Scientist: How does a small protein hold a surface that mixes oily residues with many acidic ones? The oily side chains want to be covered, while the acidic ones want positive or polar partners. The target is stage II sporulation protein E (SpoIIE), and the binder is an 88-residue minibinder.

Target sequence: MSKPEQDAALRCQQLEQENADLRTSLEMLRQDQEAGYHVQKRLLPLNAMEHQGFRLNYWLQPSLYLSGDFLDFWSPKPGKLLFYLADVSGHGASSAFVTILLKYIVSRYAKEDDLSPARLCTRINEELLVGGLDKHLTLVMGCLDTQTRQLTYTLGAHLPVPLMVSDGEVQELEGSGMPIGLFPGAVYKDYTCTFPEKGCLMMASDGVLEVLPGEGLEARQKEWRLRVAASGGDLESLLQRLPGEPDNWPDDVTLMTVSGF

Starting binder sequence: GKEEVGKVASKIVWIMIKSKTLEDLIRDMRAAMEKYRKALDDLAKENPSDAVDRGFDWLDSVDLDNLDDDEKKEKMSELNGVVVEILQ

Predicted starting complex, target first:
């Protein structure tokens, strides 16, 4: 074997080893992400729910690469509905711990007489910062009084902005707030609106913006509003209006609705 | 008003933590910072924005055509300090 042939054989061996090492690293990353997803999946609502003239429902397209989407909804008291959609930073076990912590804090606070999404977000922010997990999340949290139809909600940098669909029109929820777990002393505010007759509140994780056309964030949010309007707030209609095949979407897409009937 | 400043500030932070590429970050951040400057000007009458001007200078300093992938990631990490200044 000549010197050039020996050099080429050595380089081929090196490339084969580098390829094998990369494949091992990719599988380890995939398994970590899958473990986190499976824990979070077990914590999701089993089914849609109905309570006193309102229906809550969701749809999740999983991906191999998780963004940490999580949601929950239930009735903590007769005539009250509590719900949230969160996107936890990171992946794997640490994201699952934040998801468990989130459920724990919300569950304990929901037993208090003055249920407030803003107080919940403030408490979650404090717990994440004190816990030193180096994690943050974006979220929308709402509490609906089914008899008065008053919706109280707080935004923790949730995009796209939640949309209220009523009579073929779409209105963005007002309000703002910082991501949770990022700024010590962040102040969260409760916003209110009246839930319209036969209205639908449409919420989505930011993965939906990755499948929409448009140059930049503002254009993609405009596309989101147009497609939600065309859907009339119907989950199945909206899913048919999202481009591409769900199995090929680059990130998790989570949809959650609160509908009045 | 104060509500508009808050909305744009929240969006600036969202862009910082969620942008997937430096190209997307620069485009979206420039648009958000333009709105932020306008909202501050509408609210405050005097000198709201030396940090905002430095933020635009940082955006203008990014030469996307001459950065490799590692340099792009490093530029994205610099943004934390820029955003903290702007939001003060």

Colleague: Every structure and binding outcome here is a computer estimate based on predicted interfaces; nothing has been measured. In the starting model, V13, W14 and I17 on binder helix 1 cover oily target residues including M178, P179, F183 and L217. Binder K18 and K20 pair with target D87, D206 and D251, and helix 2 adds D28 and K35.

Scientist: Take I15L/D28E, one mutation on helix 1 and one on helix 2. Does this candidate outperform the incumbent, which is the starting design?

Colleague: No, it is predicted to underperform by a wide margin, so the incumbent stays. There, I15 packs against target L217. D28 packs on G216 and L217, and its side chain hydrogen-bonds to the L217 backbone. The candidate's predicted pose is too uncertain to show what replaces those contacts. Glutamate keeps the negative charge but is longer than aspartate, which may be what suits this spot poorly.

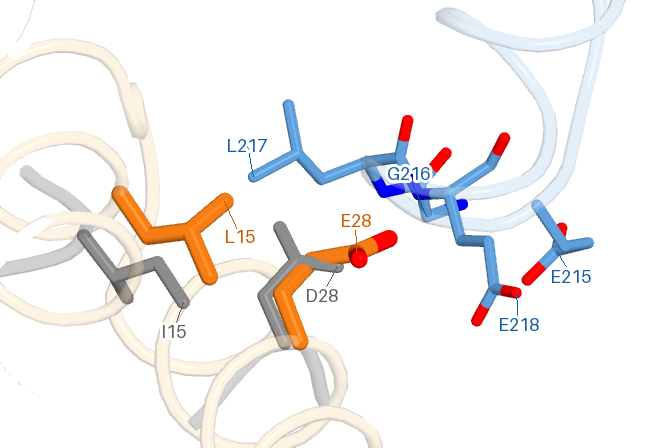
I15L/D28E laid onto the earlier design's pose, near target E215, G216, L217 and E218, with old side chains gray, new ones orange and target residues blue. Dashes in these pictures mark polar contacts in a single prediction; only those that persist from model to model count as bonds in the text.

Scientist: Now K20R/D28F, with K20 in the loop after helix 1. Is this a worse binder than the incumbent?

Colleague: Yes, it is predicted to bind much worse, and the incumbent is kept. K20 forms a salt bridge with target D251, and arginine would keep that positive charge. Phenylalanine, though, has no polar side-chain group to replace D28's bond to the L217 backbone, a likely part of the loss. Again the pose is unreliable, so the new contacts stay unknown.

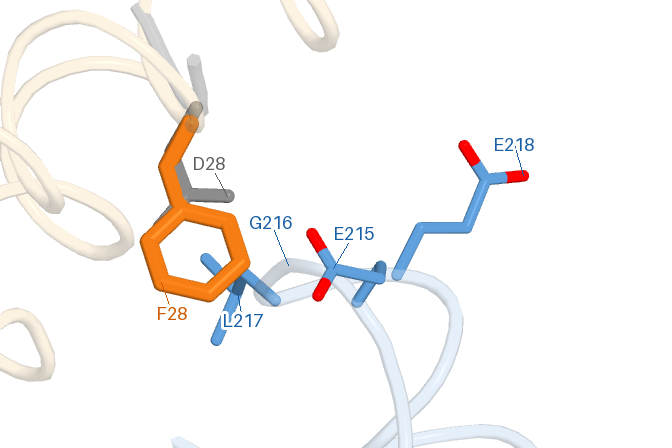
D28F laid onto the earlier design's pose, near target E215, G216, L217 and E218.

Scientist: E3F/I15V changes two helix 1 positions. Is binding gained or reduced?

Colleague: Reduced, and by a lot, according to the prediction; the incumbent stands. E3 makes a salt bridge with target K189 and a hydrogen bond to Y191, while I15 packs on L217. No trustworthy pose emerges for the candidate. Phenylalanine has no charge to offer K189, which may contribute, but the two mutations can't be separated.

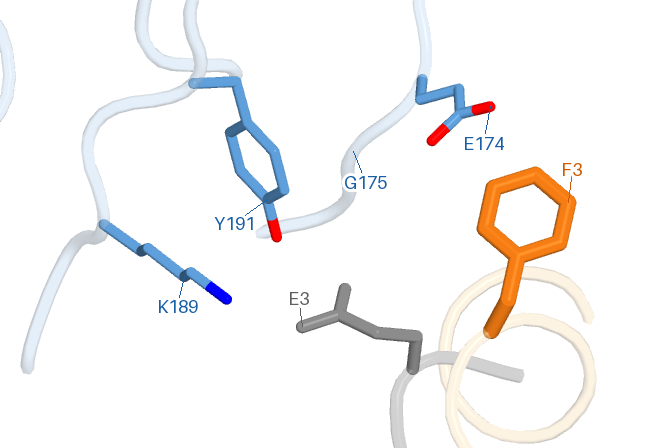
E3F near target E174, G175, K189 and Y191.

Scientist: Next is A9F/K11L, also on helix 1. Does it retain, exceed or fall short of the incumbent's binding?

Colleague: It exceeds it, by a large predicted margin, and becomes the new incumbent. A9 only grazes target M178, whereas F9 packs against it. K11 packs on L217, while L11 makes just slight contact with L159 and L217. Unchanged N80, on helix 4, now packs on F183. The larger aromatic side chain probably covers M178 better, though the gain belongs to the pair.

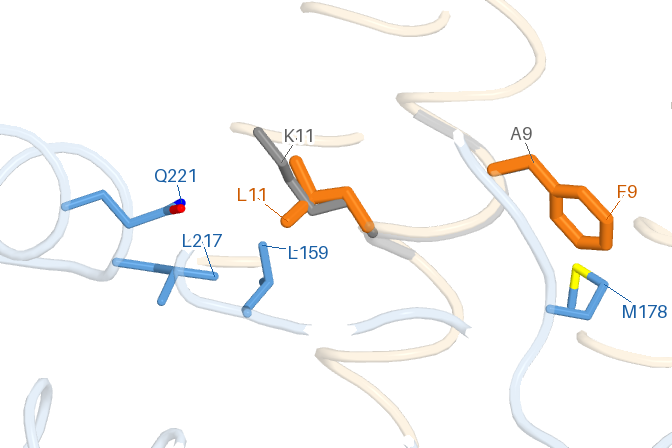
A9F/K11L near target L159, M178, L217 and Q221.

Scientist: With F9 and L11 in place, consider I15V/D28Y. Does it outperform the incumbent?

Colleague: No, the models expect it to underperform badly, so it is dropped. I15 and D28 both pack on target L217 in the incumbent, and D28 also bonds to that residue's backbone. The candidate has no dependable pose, so the contacts don't explain the fall. Tyrosine is far bulkier than aspartate, and crowding is one possible reason.

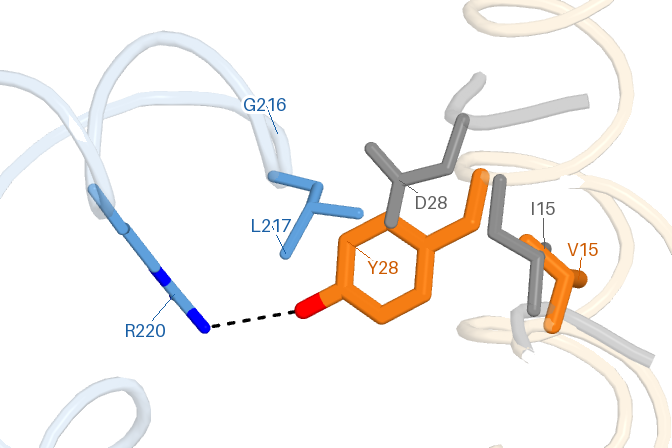
I15V/D28Y near target G216, L217 and R220.

Scientist: K18R/N80F pairs a helix 1 mutation with one on helix 4. Is it a worse binder than the incumbent?

Colleague: Yes, much worse by prediction, and the incumbent remains. R18 keeps both salt bridges, to target D87 and D206, losing only the packing on D206. F80 loses N80's steady contact with F183. Elsewhere, K7 no longer packs on S176 and S10 loses its bond to the G177 backbone. Since arginine preserves the charge, the damage may lie mostly outside position 18.

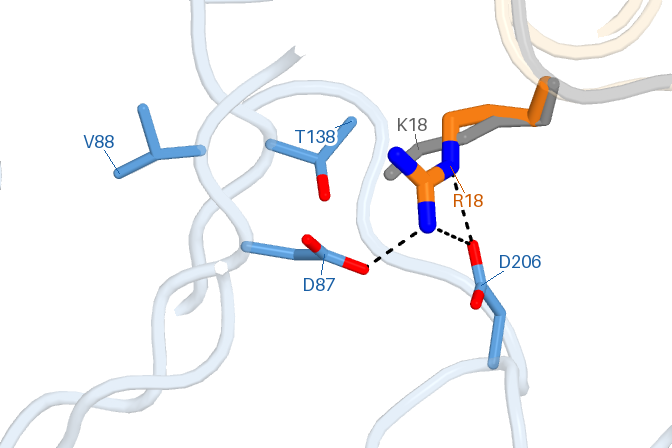
K18R near target D87, V88, T138 and D206.

Scientist: What about K7S/K35F, on helices 1 and 2? Is binding gained or reduced?

Colleague: Reduced, with a large predicted drop, so it is not carried forward. K7 has a salt bridge with target E174 and packs on S176; S7 holds neither. K35 pairs with E218, and F35 makes no steady contact. N80 shifts from F183 to M178. Losing two positive charges that face acidic residues is the likely reason, but the shares can't be divided.

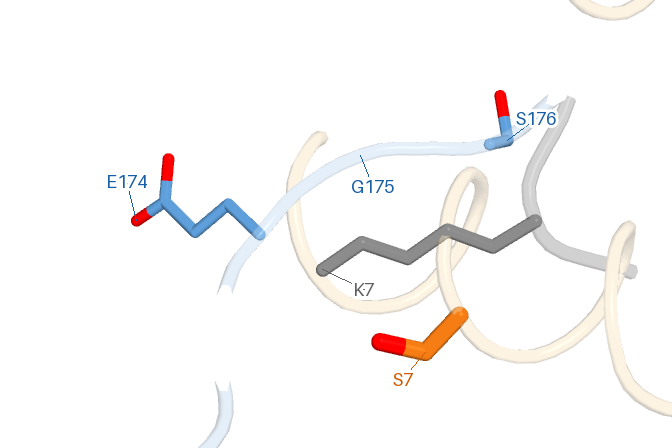
K7S near target E174, G175 and S176.

Scientist: V13I/I17A swaps two oily helix 1 residues for other oily ones. Does it retain, exceed or fall short of the incumbent's binding?

Colleague: It falls far short in the predictions, and the incumbent holds. V13 packs on target P179 and F183, and I17 on H136 and P179. The new pose can't be trusted, so no contact can be tracked. Alanine is much smaller than isoleucine and would probably cover less of P179, but V13I may matter too.

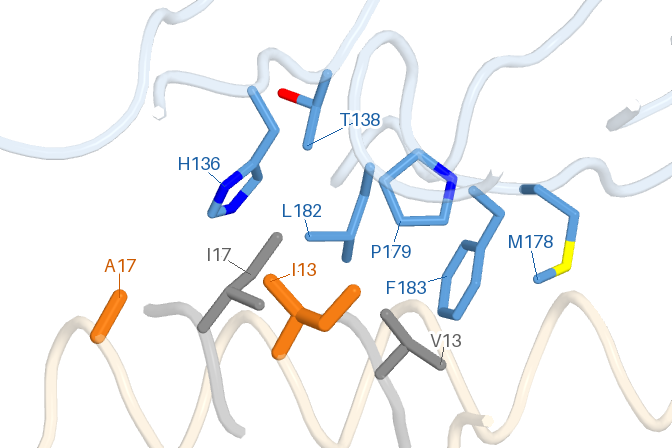
V13I/I17A near target H136, T138, M178, P179, L182 and F183.

Scientist: G6F/Y36L puts one mutation on helix 1 and one on helix 2. Does it outperform the incumbent?

Colleague: Yes, it is predicted to outperform it, plainly though less dramatically than A9F/K11L did, and it becomes the incumbent. G6 hardly meets target S176; F6 packs on S176, G177 and M178. Position 36 has no steady contact before or after. W14 also gains packing on A157. The added bulk at position 6 likely helps, though Y36L was never tested apart from it.

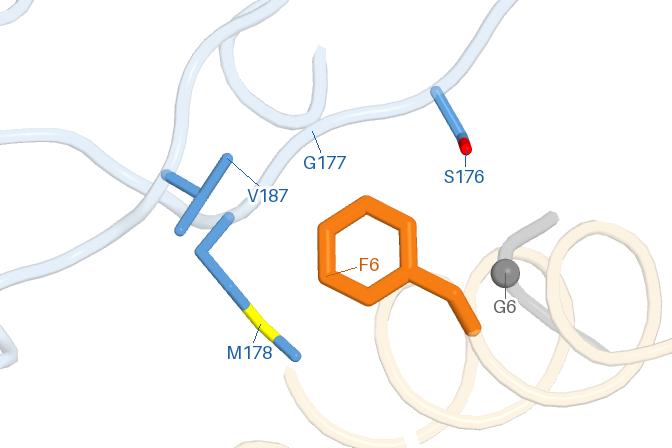
G6F near target S176, G177, M178 and V187.

Scientist: From that design, E34R/E78Q alters helices 2 and 4. Is it a worse binder than the incumbent?

Colleague: No, it is predicted to bind about the same, so the incumbent stays. Neither E34 nor E78 has a steady target contact, and neither do R34 and Q78. Changing charge where nothing on the target is being touched probably matters little here.

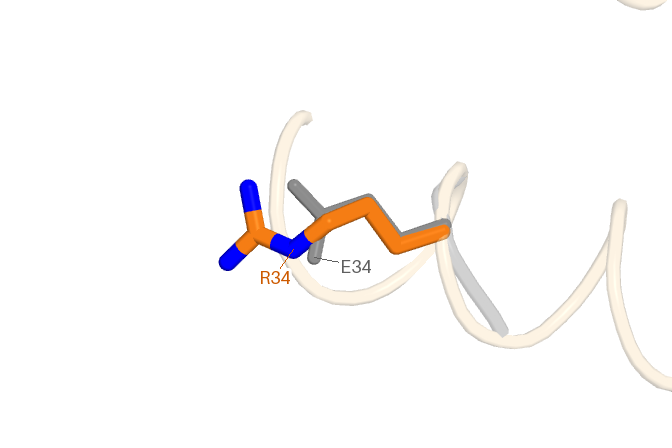
E34R, with no target residue close enough to be drawn.

Scientist: K35F/N80P brings back a mutation seen earlier, with a new partner on helix 4. Is binding gained or reduced?

Colleague: Reduced, heavily, by the models' estimate; the incumbent is unchanged. K35 has its salt bridge with target E218, and N80 packs on F183. The candidate's pose is unreliable, so their replacements can't be judged. Phenylalanine cannot answer E218's charge, which fits both K35F results, yet each came with a second mutation.

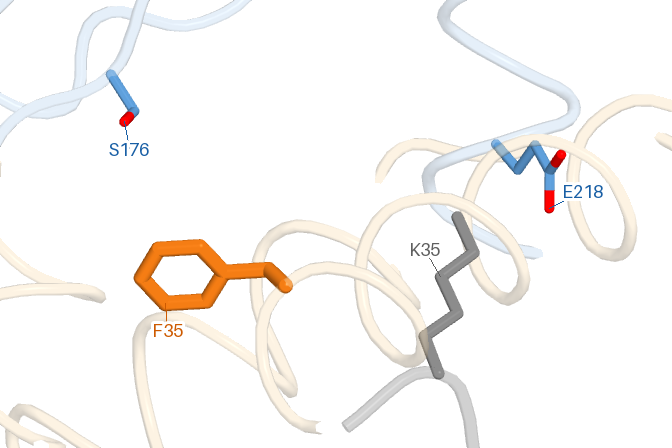
K35F laid onto the earlier design's pose, near target S176 and E218.

Scientist: K18Q/D28K changes the charge at two positions. Does it retain, exceed or fall short of the incumbent's binding?

Colleague: It falls well short, as predicted, and is set aside. K18's salt bridges with target D87 and D206 give way to faint contacts from Q18 with D87, T138 and D206. K28 loses the packing and backbone bond at L217, and only skims E210. K20 and R27 also lose packing, on E210 and E215. Neutral glutamine can't form K18's salt bridges, a probable part of the loss.

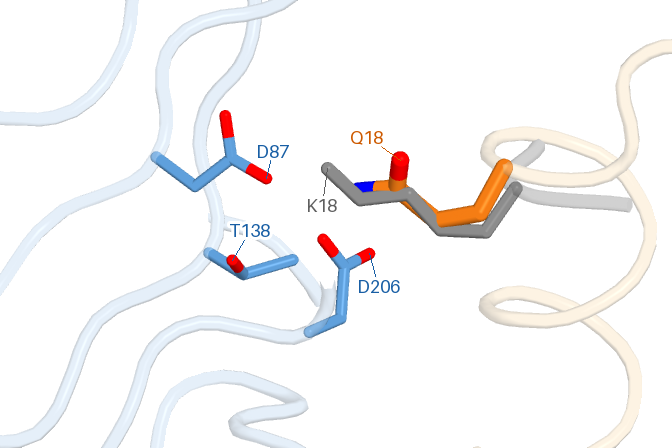
K18Q near target D87, T138 and D206.

Scientist: Now W14L/D28Y, on helices 1 and 2. Does it outperform the incumbent?

Colleague: No, it is predicted to underperform severely, so the incumbent stays. W14 packs on target A157, L159, D206 and L217; L14 keeps only L159. Y28 still bonds to the L217 backbone, adds a bond to that of G216 and packs on G216, but no longer packs on L217. Leucine's smaller side chain probably leaves too much uncovered.

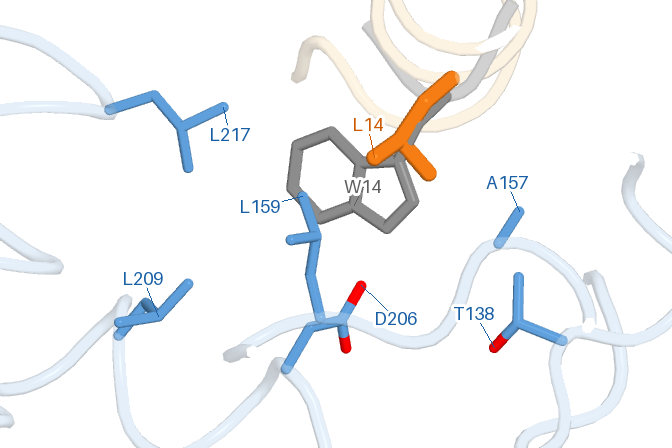
W14L near target T138, A157, L159, D206, L209 and L217.

Scientist: S10N/D28V again spans helices 1 and 2. Is it a worse binder than the incumbent?

Colleague: Yes, far worse in the predictions, and it goes no further. S10 bonds to the backbone of target G177; N10 instead bonds to S176 and packs on G177. V28 has no steady contact, and valine's nonpolar side chain can't make D28's hydrogen bond, a likely cost. F9 gains F183, but E3 loses its salt bridge with K189, and K20 and R27 lose packing.

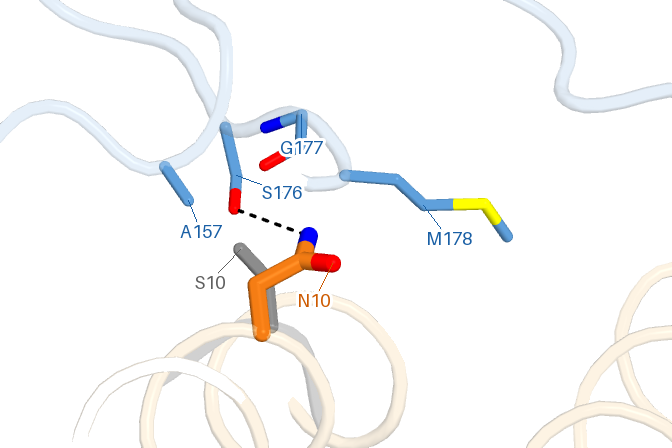
S10N near target A157, S176, G177 and M178.

Scientist: With D28I/N80E, is binding gained or reduced?

Colleague: Reduced, by a large predicted amount; the incumbent is retained. I28 still packs on target L217 but loses G216 and the backbone bond, while E80 keeps N80's packing on F183. E3's salt bridge and the packing by K20 and R27 disappear again, although W14 gains a bond to the A157 backbone. Oily contact alone apparently doesn't replace aspartate's polar role.

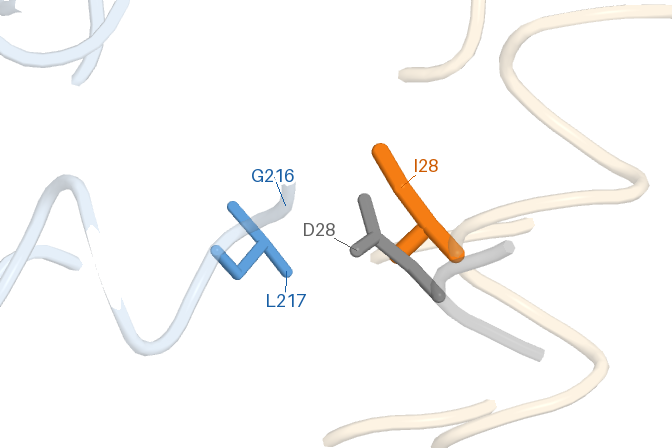
D28I near target G216 and L217.

Scientist: F6I/L79N revisits position 6 and adds a helix 4 mutation. Does it retain, exceed or fall short of the incumbent's binding?

Colleague: It retains it: the two are predicted to be about equal, so the incumbent stays. F6 packs on target S176, G177 and M178, while I6 only lightly meets S176. Position 79 grazes M178 either way. D28 loses G216, but E3 gains a bond to Y191 and L87 packs on V187. Those gains may offset the losses, so an aromatic at position 6 looks useful rather than essential.

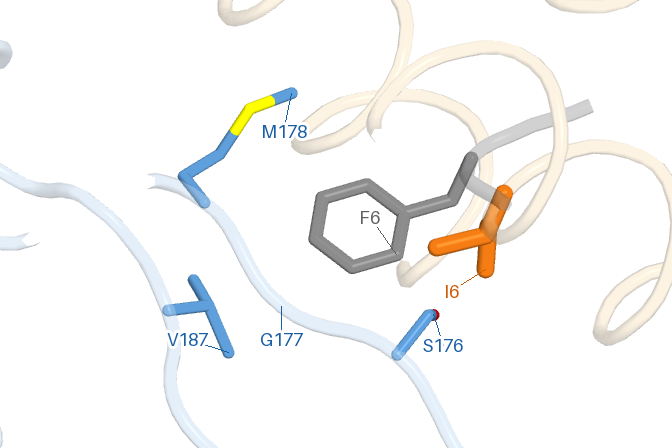
F6I near target S176, G177, M178 and V187.

Scientist: And W14Y/I17N, both on helix 1: does it outperform the incumbent?

Colleague: No, the prediction has it underperforming by a wide margin. Y14 keeps target L159, D206 and L217 and adds a hydrogen bond to D206, but loses A157. N17 keeps H136 and loses P179. E3's salt bridge goes too, along with K18's packing on D206 and M76's on F183. Polar asparagine is probably a poor cover for P179.

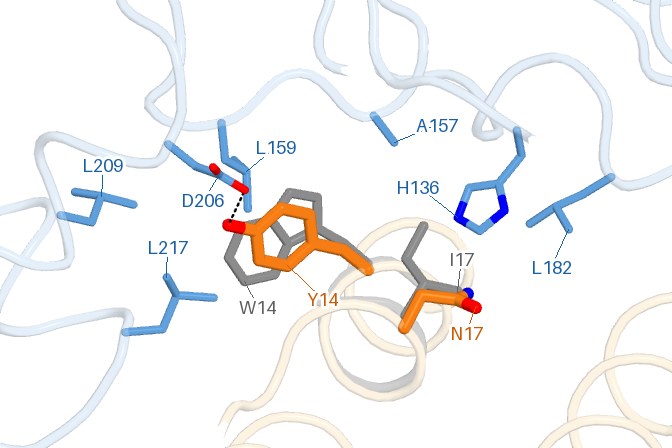
W14Y/I17N near target H136, A157, L159, L182, D206, L209 and L217.

Scientist: Which design is best overall?

Colleague: The incumbent that G6F/Y36L produced. It carries G6F, A9F, K11L and Y36L, and is predicted to bind far better than the start, with a confident modelled interface.

Best design sequence: GKEEVFKVFSLIVWIMIKSKTLEDLIRDMRAAMEKLRKALDDLAKENPSDAVDRGFDWLDSVDLDNLDDDEKKEKMSELNGVVVEILQ

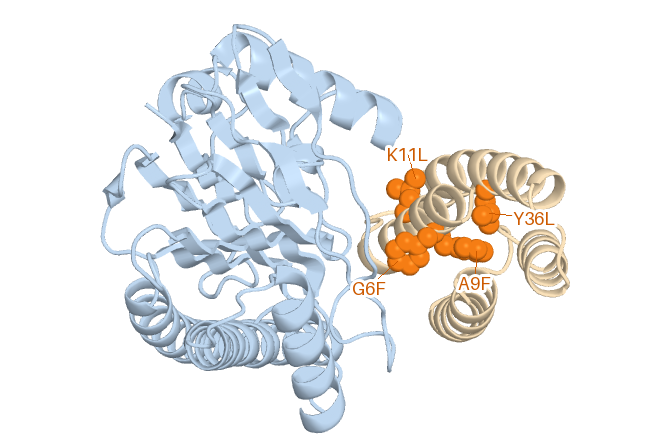
The whole final complex, with the target pale blue, the binder pale orange and the side chains that differ from the start shown as orange spheres.

Scientist: So what does this target want from a binder?

Colleague: The predictions favor an oily helix 1 face: V13, W14 and I17 over target L159, M178, P179, F183 and L217, with F9 adding cover at M178. Tryptophan looks best at 14, since leucine and tyrosine both came with large losses. Position 6 tolerates phenylalanine or isoleucine.

Around that face, charges should match: lysines at 18, 20 and 35 facing target D87, D206, D251 and E218, and E3 facing K189. Keep aspartate at 28, where it meets L217's backbone. Six different replacements there all accompanied large predicted losses.

Avoid shrinking the oily residues, putting polar ones against P179, or neutralizing the paired lysines. Hold these lessons with some doubt, because every candidate carried two mutations and none was tested alone.